Scientist: The target is control protein C.SmaI from Enterobacterales, with this sequence: MPDADICFMDIKEILAENVRSYRNINNLSQEQLAEISGLHRTYIGSVERKERNVTLSTLIILAKALNTSVPKLLTRQGLKNEQG

The starting binder is a nanobody, numbered sequentially along its chain: DVQLQESGGGSVQAGGSLTLSCTASGLIFSKYLMGWYRQAPGKERELIATISSRGRTIYKDSVQGRFIITRDNTGDNTKSTVTLQMNRLKPEDTAVYYCNTVNVMTAEETWGQGTRVTVSS

The two are predicted to dock like this:
């Protein structure tokens, strides 16, 4: 249920849900993703809690660590993760 | 500048093994994520194995248990050699394999020229 007034918040939510989903697909803890990506575990946690604006560089690193792509990280993946 | 030299490709029968090697030089810090991609004809390049500077590995499911990535840093940390031991090779593993490094602080990537692996049945 996106609308123009909350489009920015939708992107943070989409990213948070996709990072968690791809991390689980790869059987990674937040700590393990942090090690692979070179990011701190608390940073990974803050992304998954929708508390962090990420840079393009960070998106590139996360995508590689999660074996996916930046467009896929920023796109809803066919199943709604929102309560509907 | 990071420079990559790849070696080890070739042809092998199904069930065989090959070892790919990639030496990266020009690295000052151990903050580079290194890995192997492959690209079969007509397919997208895919990440198959990754190794962090601390030695943690991630494998694509299709190679898990058959491929082993290892990383050896020299004592001065200006060179890293990554190897990919590929066991129980299948015709589906036929591809050009690319070594890749990425600086985790800047996202700058360096790619190898590619090494061809052909697995015949």
């Amino acid at each position: 249920m996106p609308d123009a007034d909350i489009c920015f918040m939708d992107i943070k939510e989409i990213l948070a849900e996709n990072v968690r989903s791809y991390r689980n697909i790869n059987n990674l803890s937040q700590e393990q993703l942090a090690e692979i990506s070179g990011l701190h575990r608390t940073y990974i946690g803050s992304v998954e809690r929708k508390e962090r604006n990420v840079t393009l560089s960070t998106l590139i690193i996360l995508a590689k660590a999660l074996n996916t792509s930046v467009p896929k990280l920023l796109t809803r993946q066919g199943l709604k993760n929102e309560q509907g | 500048d990071v420079q990559l030299q790849e070696s080890g490709g070739g042809s092998v029968q199904a069930g065989g093994s090959l070892t790919l090697s990639c030496t990266a030089s020009g690295l000052i810090f151990s903050k580079y994520l290194m890995g192997w991609y492959r690209q079969a004809p007509g397919k997208e390049r895919e990440l198959i194995a990754t190794i962090s500077s601390r030695g943690r590995t991630i494998y694509k499911d299709s190679v898990q248990g058959r491929f082993i990535i290892t990383r050896d840093n020299t004592g001065d940390n200006t060179k890293s050699t990554v190897t990919l031991q590929m066991n129980r090779l299948k015709p589906e593993d036929t591809a050009v394999y690319y070594c890749n490094t990425v600086n985790v602080m800047t996202a700058e990537e360096t790619w190898g020229q590619g090494t061809r692996v052909t697995v015949s049945s």

Colleague: All the structures and binding effects we discuss are computed, and none is measured.

Scientist: What does S52R, in the binder's CDR2, do to binding?

Colleague: It is predicted to weaken binding. Neither the starting design nor this mutant settles into a reliable position on the target, so no contacts explain the result. The starting design remains our baseline, the best design so far.

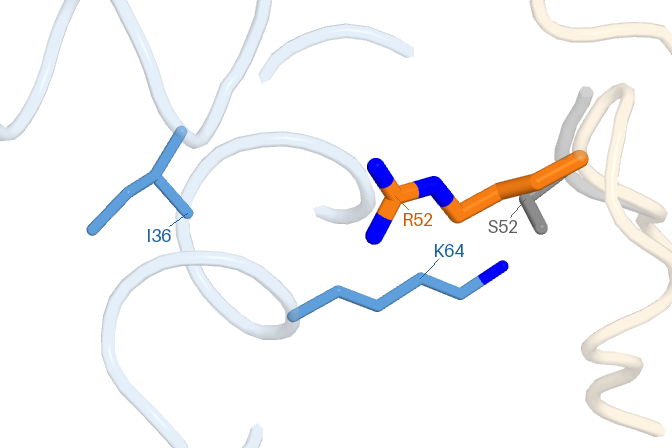
S52R near target Ile36 and Lys64, with the old binder laid onto the new pose, the old side chain gray, the new one orange and target residues blue. These views use one predicted model apiece and draw its polar contacts as dashes; only those that persist from model to model count as bonds in the text.

Scientist: What is the expected effect of E109D, in CDR3?

Colleague: Essentially none. The baseline has no dependable placement to show what Glu109 does, but in the mutant, Asp109 forms a salt bridge with target Lys64. Aspartate keeps the negative charge on a shorter side chain, and that alone brings no clear gain. The baseline stays.

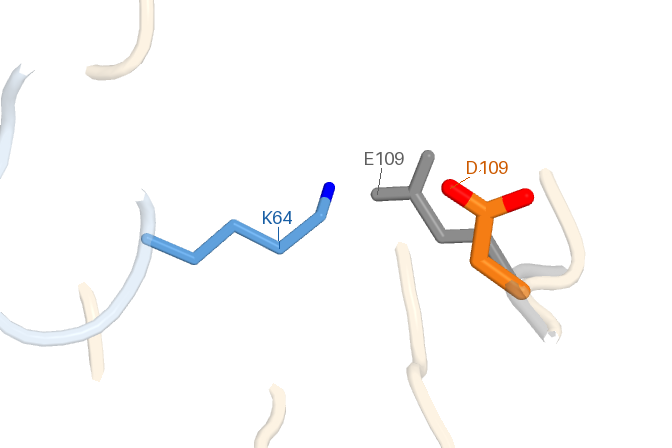
E109D beside target Lys64.

Scientist: True or false: R54G, in CDR2, would boost affinity.

Colleague: False; predicted affinity stays about level. Gly54 only grazes target Glu35, and the baseline is too uncertainly placed to show what removing the arginine gives up. We keep Arg54.

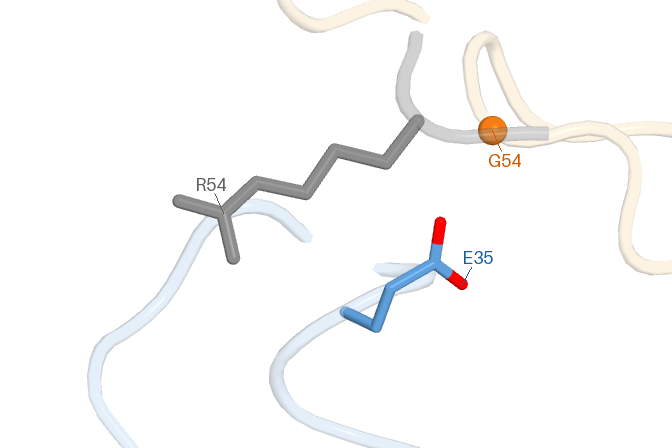
R54G beside target Glu35.

Scientist: What does S52V+I58L do to binding?

Colleague: It weakens binding in the prediction. These CDR2 mutations swap a small hydroxyl side chain for a branched hydrophobic one and move the branch point at position 58. Neither design docks convincingly, so I can't explain the loss or assign it to one mutation. Both are dropped.

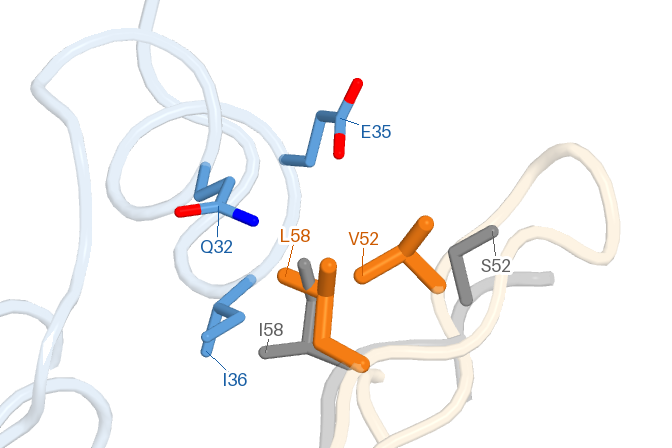
S52V+I58L near target Gln32, Glu35 and Ile36, with the old binder laid onto the new pose.

Scientist: And the expected effect of V102F+E109D, both in CDR3?

Colleague: It is expected to enhance binding. Where the baseline has no clear docking arrangement, Phe102 now rests against Ile60, Ile61 and Lys64 on a target helix, while Asp109 makes its salt bridge to that lysine. An aromatic ring suits the isoleucines and the hydrocarbon stem of lysine, and it reaches farther than valine. Since E109D alone changes little, Phe102 probably drives the gain, perhaps with help from the aspartate. This mutant becomes the baseline.

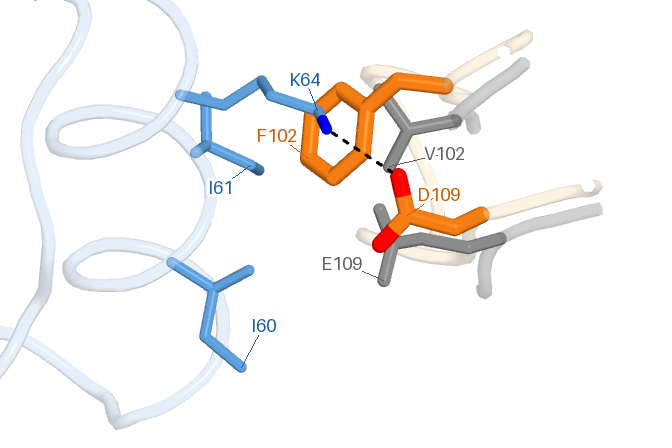
V102F+E109D with target Ile60, Ile61 and Lys64.

Scientist: True or false: F102N would raise affinity.

Colleague: False; computed affinity falls sharply. The ring's contacts with target Ile60, Ile61 and Lys64 give way to a binder with no reliable placement. Asparagine is smaller and polar, so it probably can't cover that hydrophobic patch. Phe102 stays.

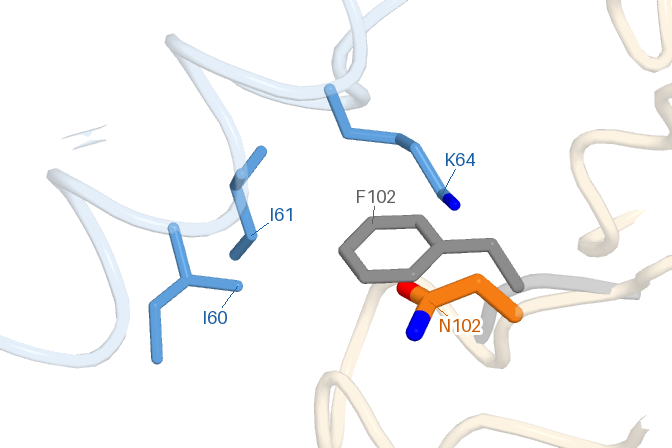
F102N near target Ile60, Ile61 and Lys64, with the mutant laid onto the earlier design's pose.

Scientist: What does F102W do?

Colleague: It greatly weakens predicted binding, and again the docking becomes uncertain. Tryptophan is aromatic too, but its double ring may not fit where phenylalanine meets target Ile60, Ile61 and Lys64. Together with the valine and asparagine results, this suggests that size and shape matter here as well as hydrophobicity. We keep Phe102.

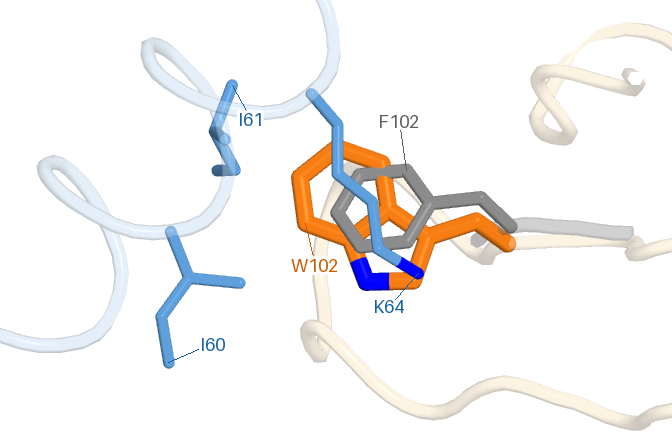
F102W with target Ile60, Ile61 and Lys64.

Scientist: What should I expect from L33P+A107I?

Colleague: A large predicted loss of binding. In the baseline, CDR1's Leu33 touches target Ile36, and CDR3's Ala107 sits against target Ser57, Ile60 and Ile61. The mutant has no trustworthy arrangement. Proline could distort the backbone, and isoleucine could crowd a space suited to a methyl group, but their effects can't be separated. Neither is kept.

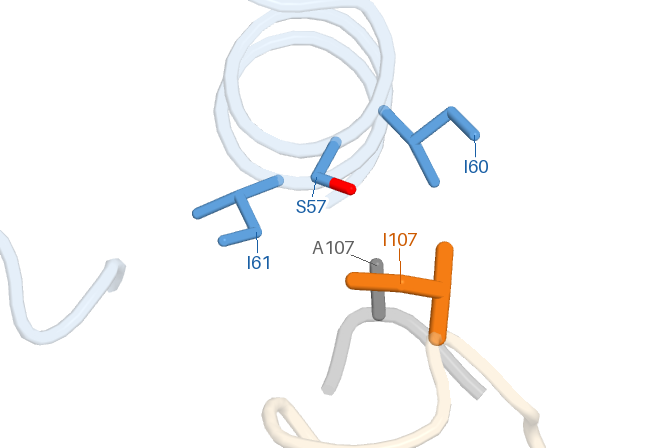
A107I with target Ser57, Ile60 and Ile61.

Scientist: True or false: S52Y would improve affinity.

Colleague: False; modelled affinity drops steeply. The baseline's Ser52 lies against target Ile36, and with tyrosine the binder loses its defined position. Arginine here also fares worse, as does valine when paired with I58L, so my inference is that there is little room beyond serine. The baseline is unchanged.

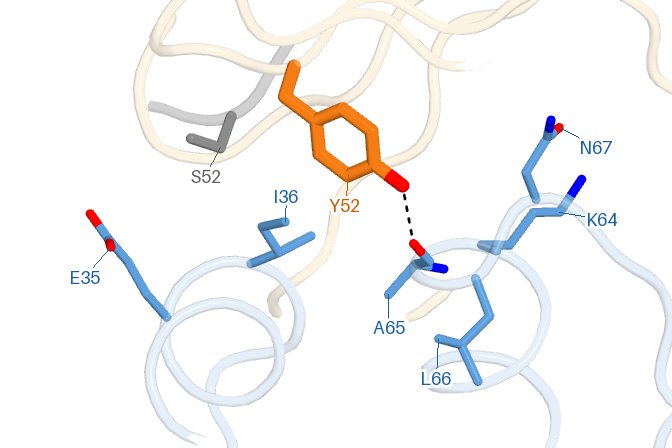
S52Y with target Glu35, Ile36, Lys64, Ala65, Leu66 and Asn67.

Scientist: What does V104I, in CDR3, do to binding?

Colleague: Nothing notable; predicted binding holds steady. Both valine and isoleucine lean on target Ser37, at the end of a helix. They are similar branched hydrophobic residues, and the extra carbon finds no new partner. Val104 stays.

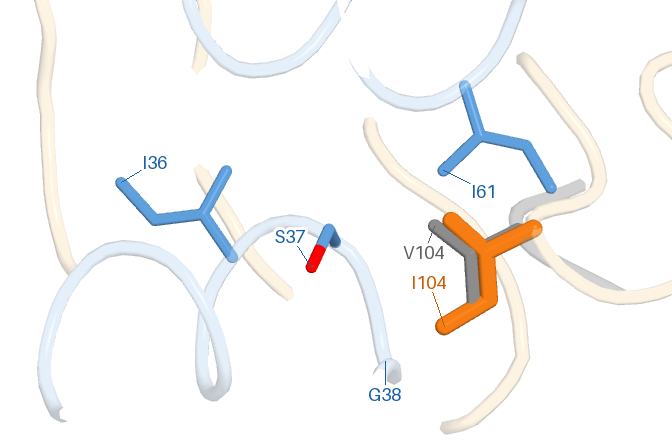
V104I with target Ile36, Ser37, Gly38 and Ile61.

Scientist: What is the expected effect of R56S, in CDR2?

Colleague: Little or none. Arg56 lies along target Leu28, Gln32 and Ile36. Serine keeps the Ile36 contact, gives up the others and makes a hydrogen bond to target Glu35. That bond may offset the lost surface, and the positive charge seems dispensable. We stay with the baseline.

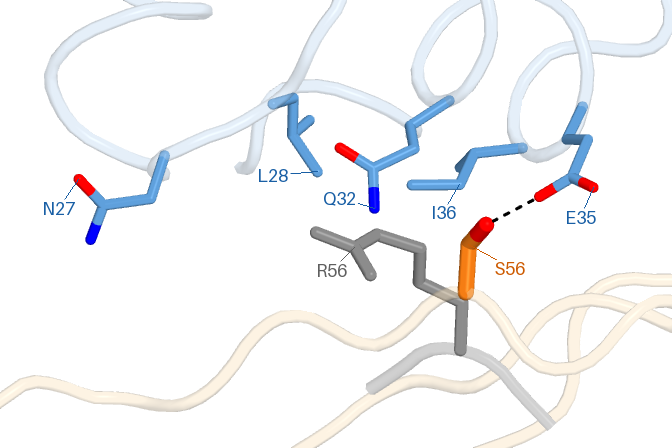
R56S with target Asn27, Leu28, Gln32, Glu35 and Ile36.

Scientist: True or false: I58W would strengthen binding.

Colleague: False; predicted binding is much weaker. The binder's Ile58 nestles among target Asn26, Ile36 and Asn67, whereas the tryptophan mutant finds no convincing fit. A broad, rigid ring system is probably the wrong shape for that space. Ile58 is retained.

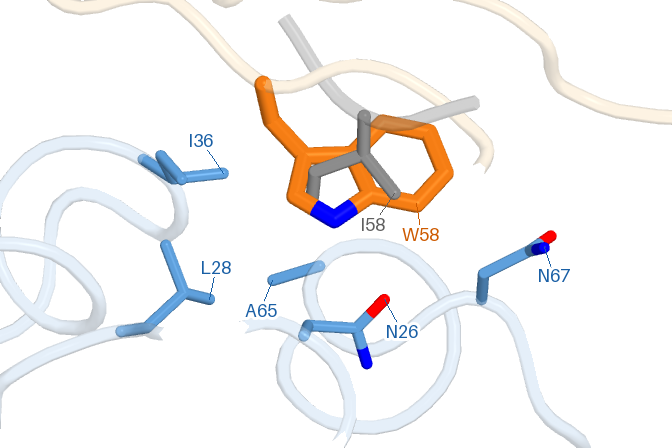
I58W with target Asn26, Leu28, Ile36, Ala65 and Asn67.

Scientist: What does T50M, also in CDR2, do?

Colleague: It strengthens binding in the model. Thr50 has no consistent contact with the target, while Met50 reaches target Ala65. A longer, flexible, nonpolar side chain plausibly fills a gap beside that alanine's methyl group. The neighbours adjust too: binder Arg56 gains contact with target Glu35, and binder Ile58 loses contact with target Asn26. T50M joins the baseline.

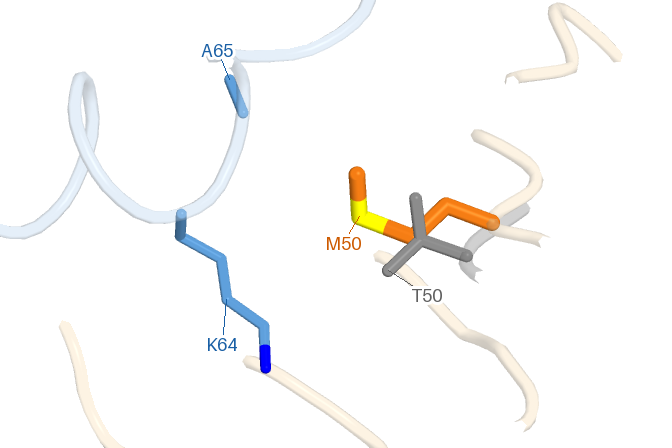
T50M with target Lys64 and Ala65.

Scientist: What is the expected effect of R56L?

Colleague: It is expected to enhance binding. In this baseline, Arg56 touches target Gln32, Glu35 and Ile36 and forms a salt bridge with the glutamate. Leucine loses the bridge but keeps the same neighbours. It may match Ile36 and the hydrocarbon parts of the other side chains better, without the cost of stripping water from a charge. That fits the earlier serine result, where losing the charge is harmless but little nonpolar surface is offered. Leu56 goes into the baseline.

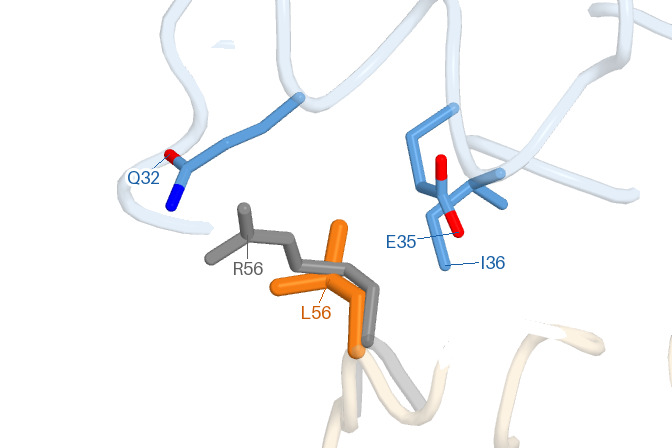
R56L with target Gln32, Glu35 and Ile36.

Scientist: True or false: L33I+R54G would boost affinity.

Colleague: False; computed affinity goes down a long way. Ile33 still touches target Ile36, as leucine does. Arg54, however, lies against target Glu35 and forms a salt bridge with it, and glycine offers only a backbone hydrogen bond in exchange. Elsewhere, binder Met50 picks up target Ile36 and binder Ala107 loses target Ile61. The missing bridge is a plausible cause, but this pair alone can't establish that. Neither mutation is kept.

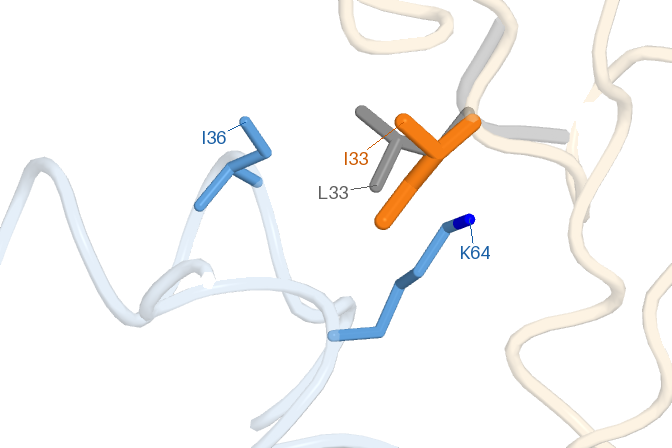
L33I with target Ile36 and Lys64.

Scientist: What does V104G+A107E do to binding?

Colleague: It weakens predicted binding severely. In the baseline, Val104 covers target Ser37 and Gly38, and Ala107 meets target Ser57, Ile60 and Ile61. The mutant can't be placed with any certainty. Glycine removes a side chain and may loosen CDR3, while glutamate brings bulk and charge toward the isoleucines. Either could be responsible, and the baseline stands.

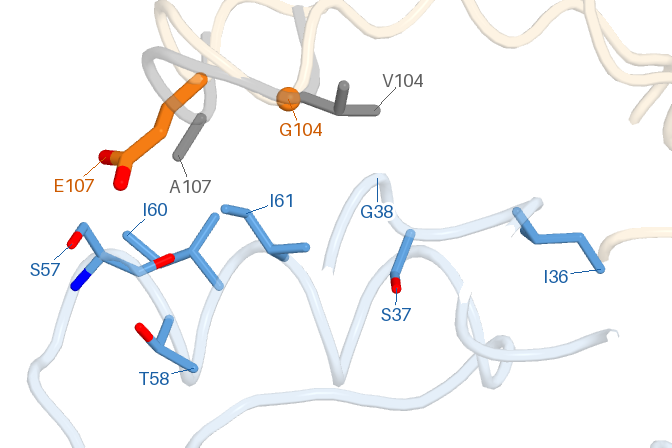
V104G+A107E with target Ile36, Ser37, Gly38, Ser57, Thr58, Ile60 and Ile61.

Scientist: What should I expect from L33E+N100Y?

Colleague: Binding is expected to diminish greatly. The baseline has Leu33 against target Ile36 and CDR3's Asn100 hydrogen-bonded to target Lys64, but the mutant has no settled binding mode. A carboxylate is a poor partner for isoleucine, and tyrosine may be too large to reproduce the asparagine's bond. I can't divide the blame, and both are dropped.

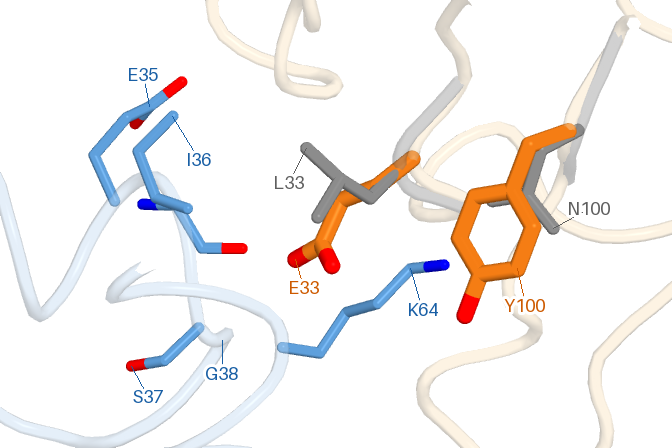
L33E+N100Y near target Glu35, Ile36, Ser37, Gly38 and Lys64, with the mutant laid onto the earlier design's pose.

Scientist: True or false: R54G alone, on the present baseline, would raise affinity.

Colleague: False; predicted affinity falls sharply. Arginine's salt bridge and close contact with target Glu35 shrink to a glancing touch from glycine. Binder Ser52 also loses Glu35, and binder Ala107 loses target Ser57. So R54G could account for the L33I+R54G loss without any harm from L33I. The same mutation is neutral in the starting design, which suggests that Arg54 matters once the rest of the interface holds it beside the glutamate. Arg54 stays.

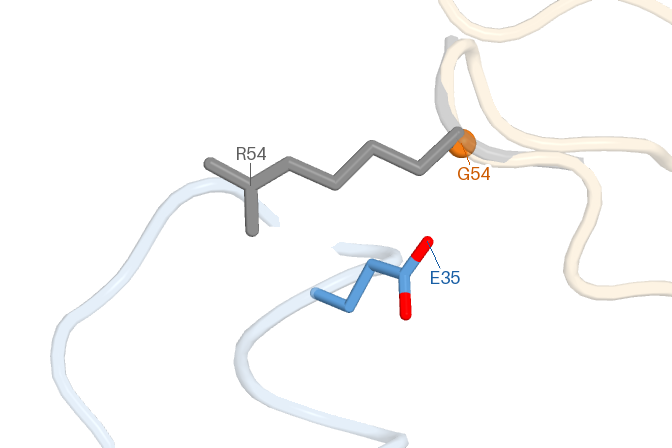
R54G beside target Glu35.

Scientist: Which design comes out best overall?

Colleague: The one carrying T50M+R56L+V102F+E109D. It is predicted to bind far better than the starting design, though the modelled interface is only moderately certain.

Its sequence is: DVQLQESGGGSVQAGGSLTLSCTASGLIFSKYLMGWYRQAPGKERELIAMISSRGLTIYKDSVQGRFIITRDNTGDNTKSTVTLQMNRLKPEDTAVYYCNTFNVMTAEDTWGQGTRVTVSS

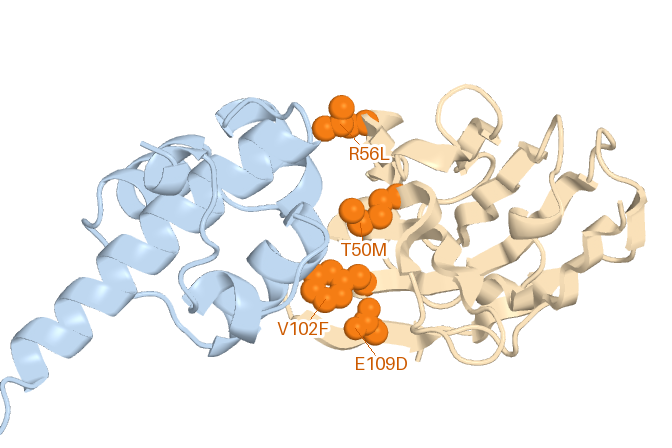
The whole final complex, with the target pale blue, the binder pale orange and the side chains that differ from the start as orange spheres.

Scientist: So what does this target want from a binder?

Colleague: The predictions favor closely fitted nonpolar side chains on two helical patches, with polar partners for the charges beside them. At target Ile60 and Ile61, that means phenylalanine at binder position 102, with a small Ala107 alongside. Target Lys64 takes a salt bridge from binder Asp109 and hydrogen bonds from Asn100 and framework Tyr37. Nearby, binder Met50 reaches target Ala65, and framework Leu47 meets target Asn67.

Around target Ile36, they favor aliphatic residues: the binder's Leu33, Leu56 and Ile58. Target Glu35 is served by a salt bridge from binder Arg54 and a hydrogen bond from the small Ser52, while position 56 does better with leucine than with another positive charge. Valine or isoleucine at binder position 104 suits target Ser37.

They disfavor larger residues at binder position 52, tryptophan at 58 or 102, asparagine at 102, and glycine at 54 once the interface has formed. Proline or glutamate at 33, tyrosine at 100, glycine at 104, and isoleucine or glutamate at 107 also look risky, though that evidence comes only from paired mutations.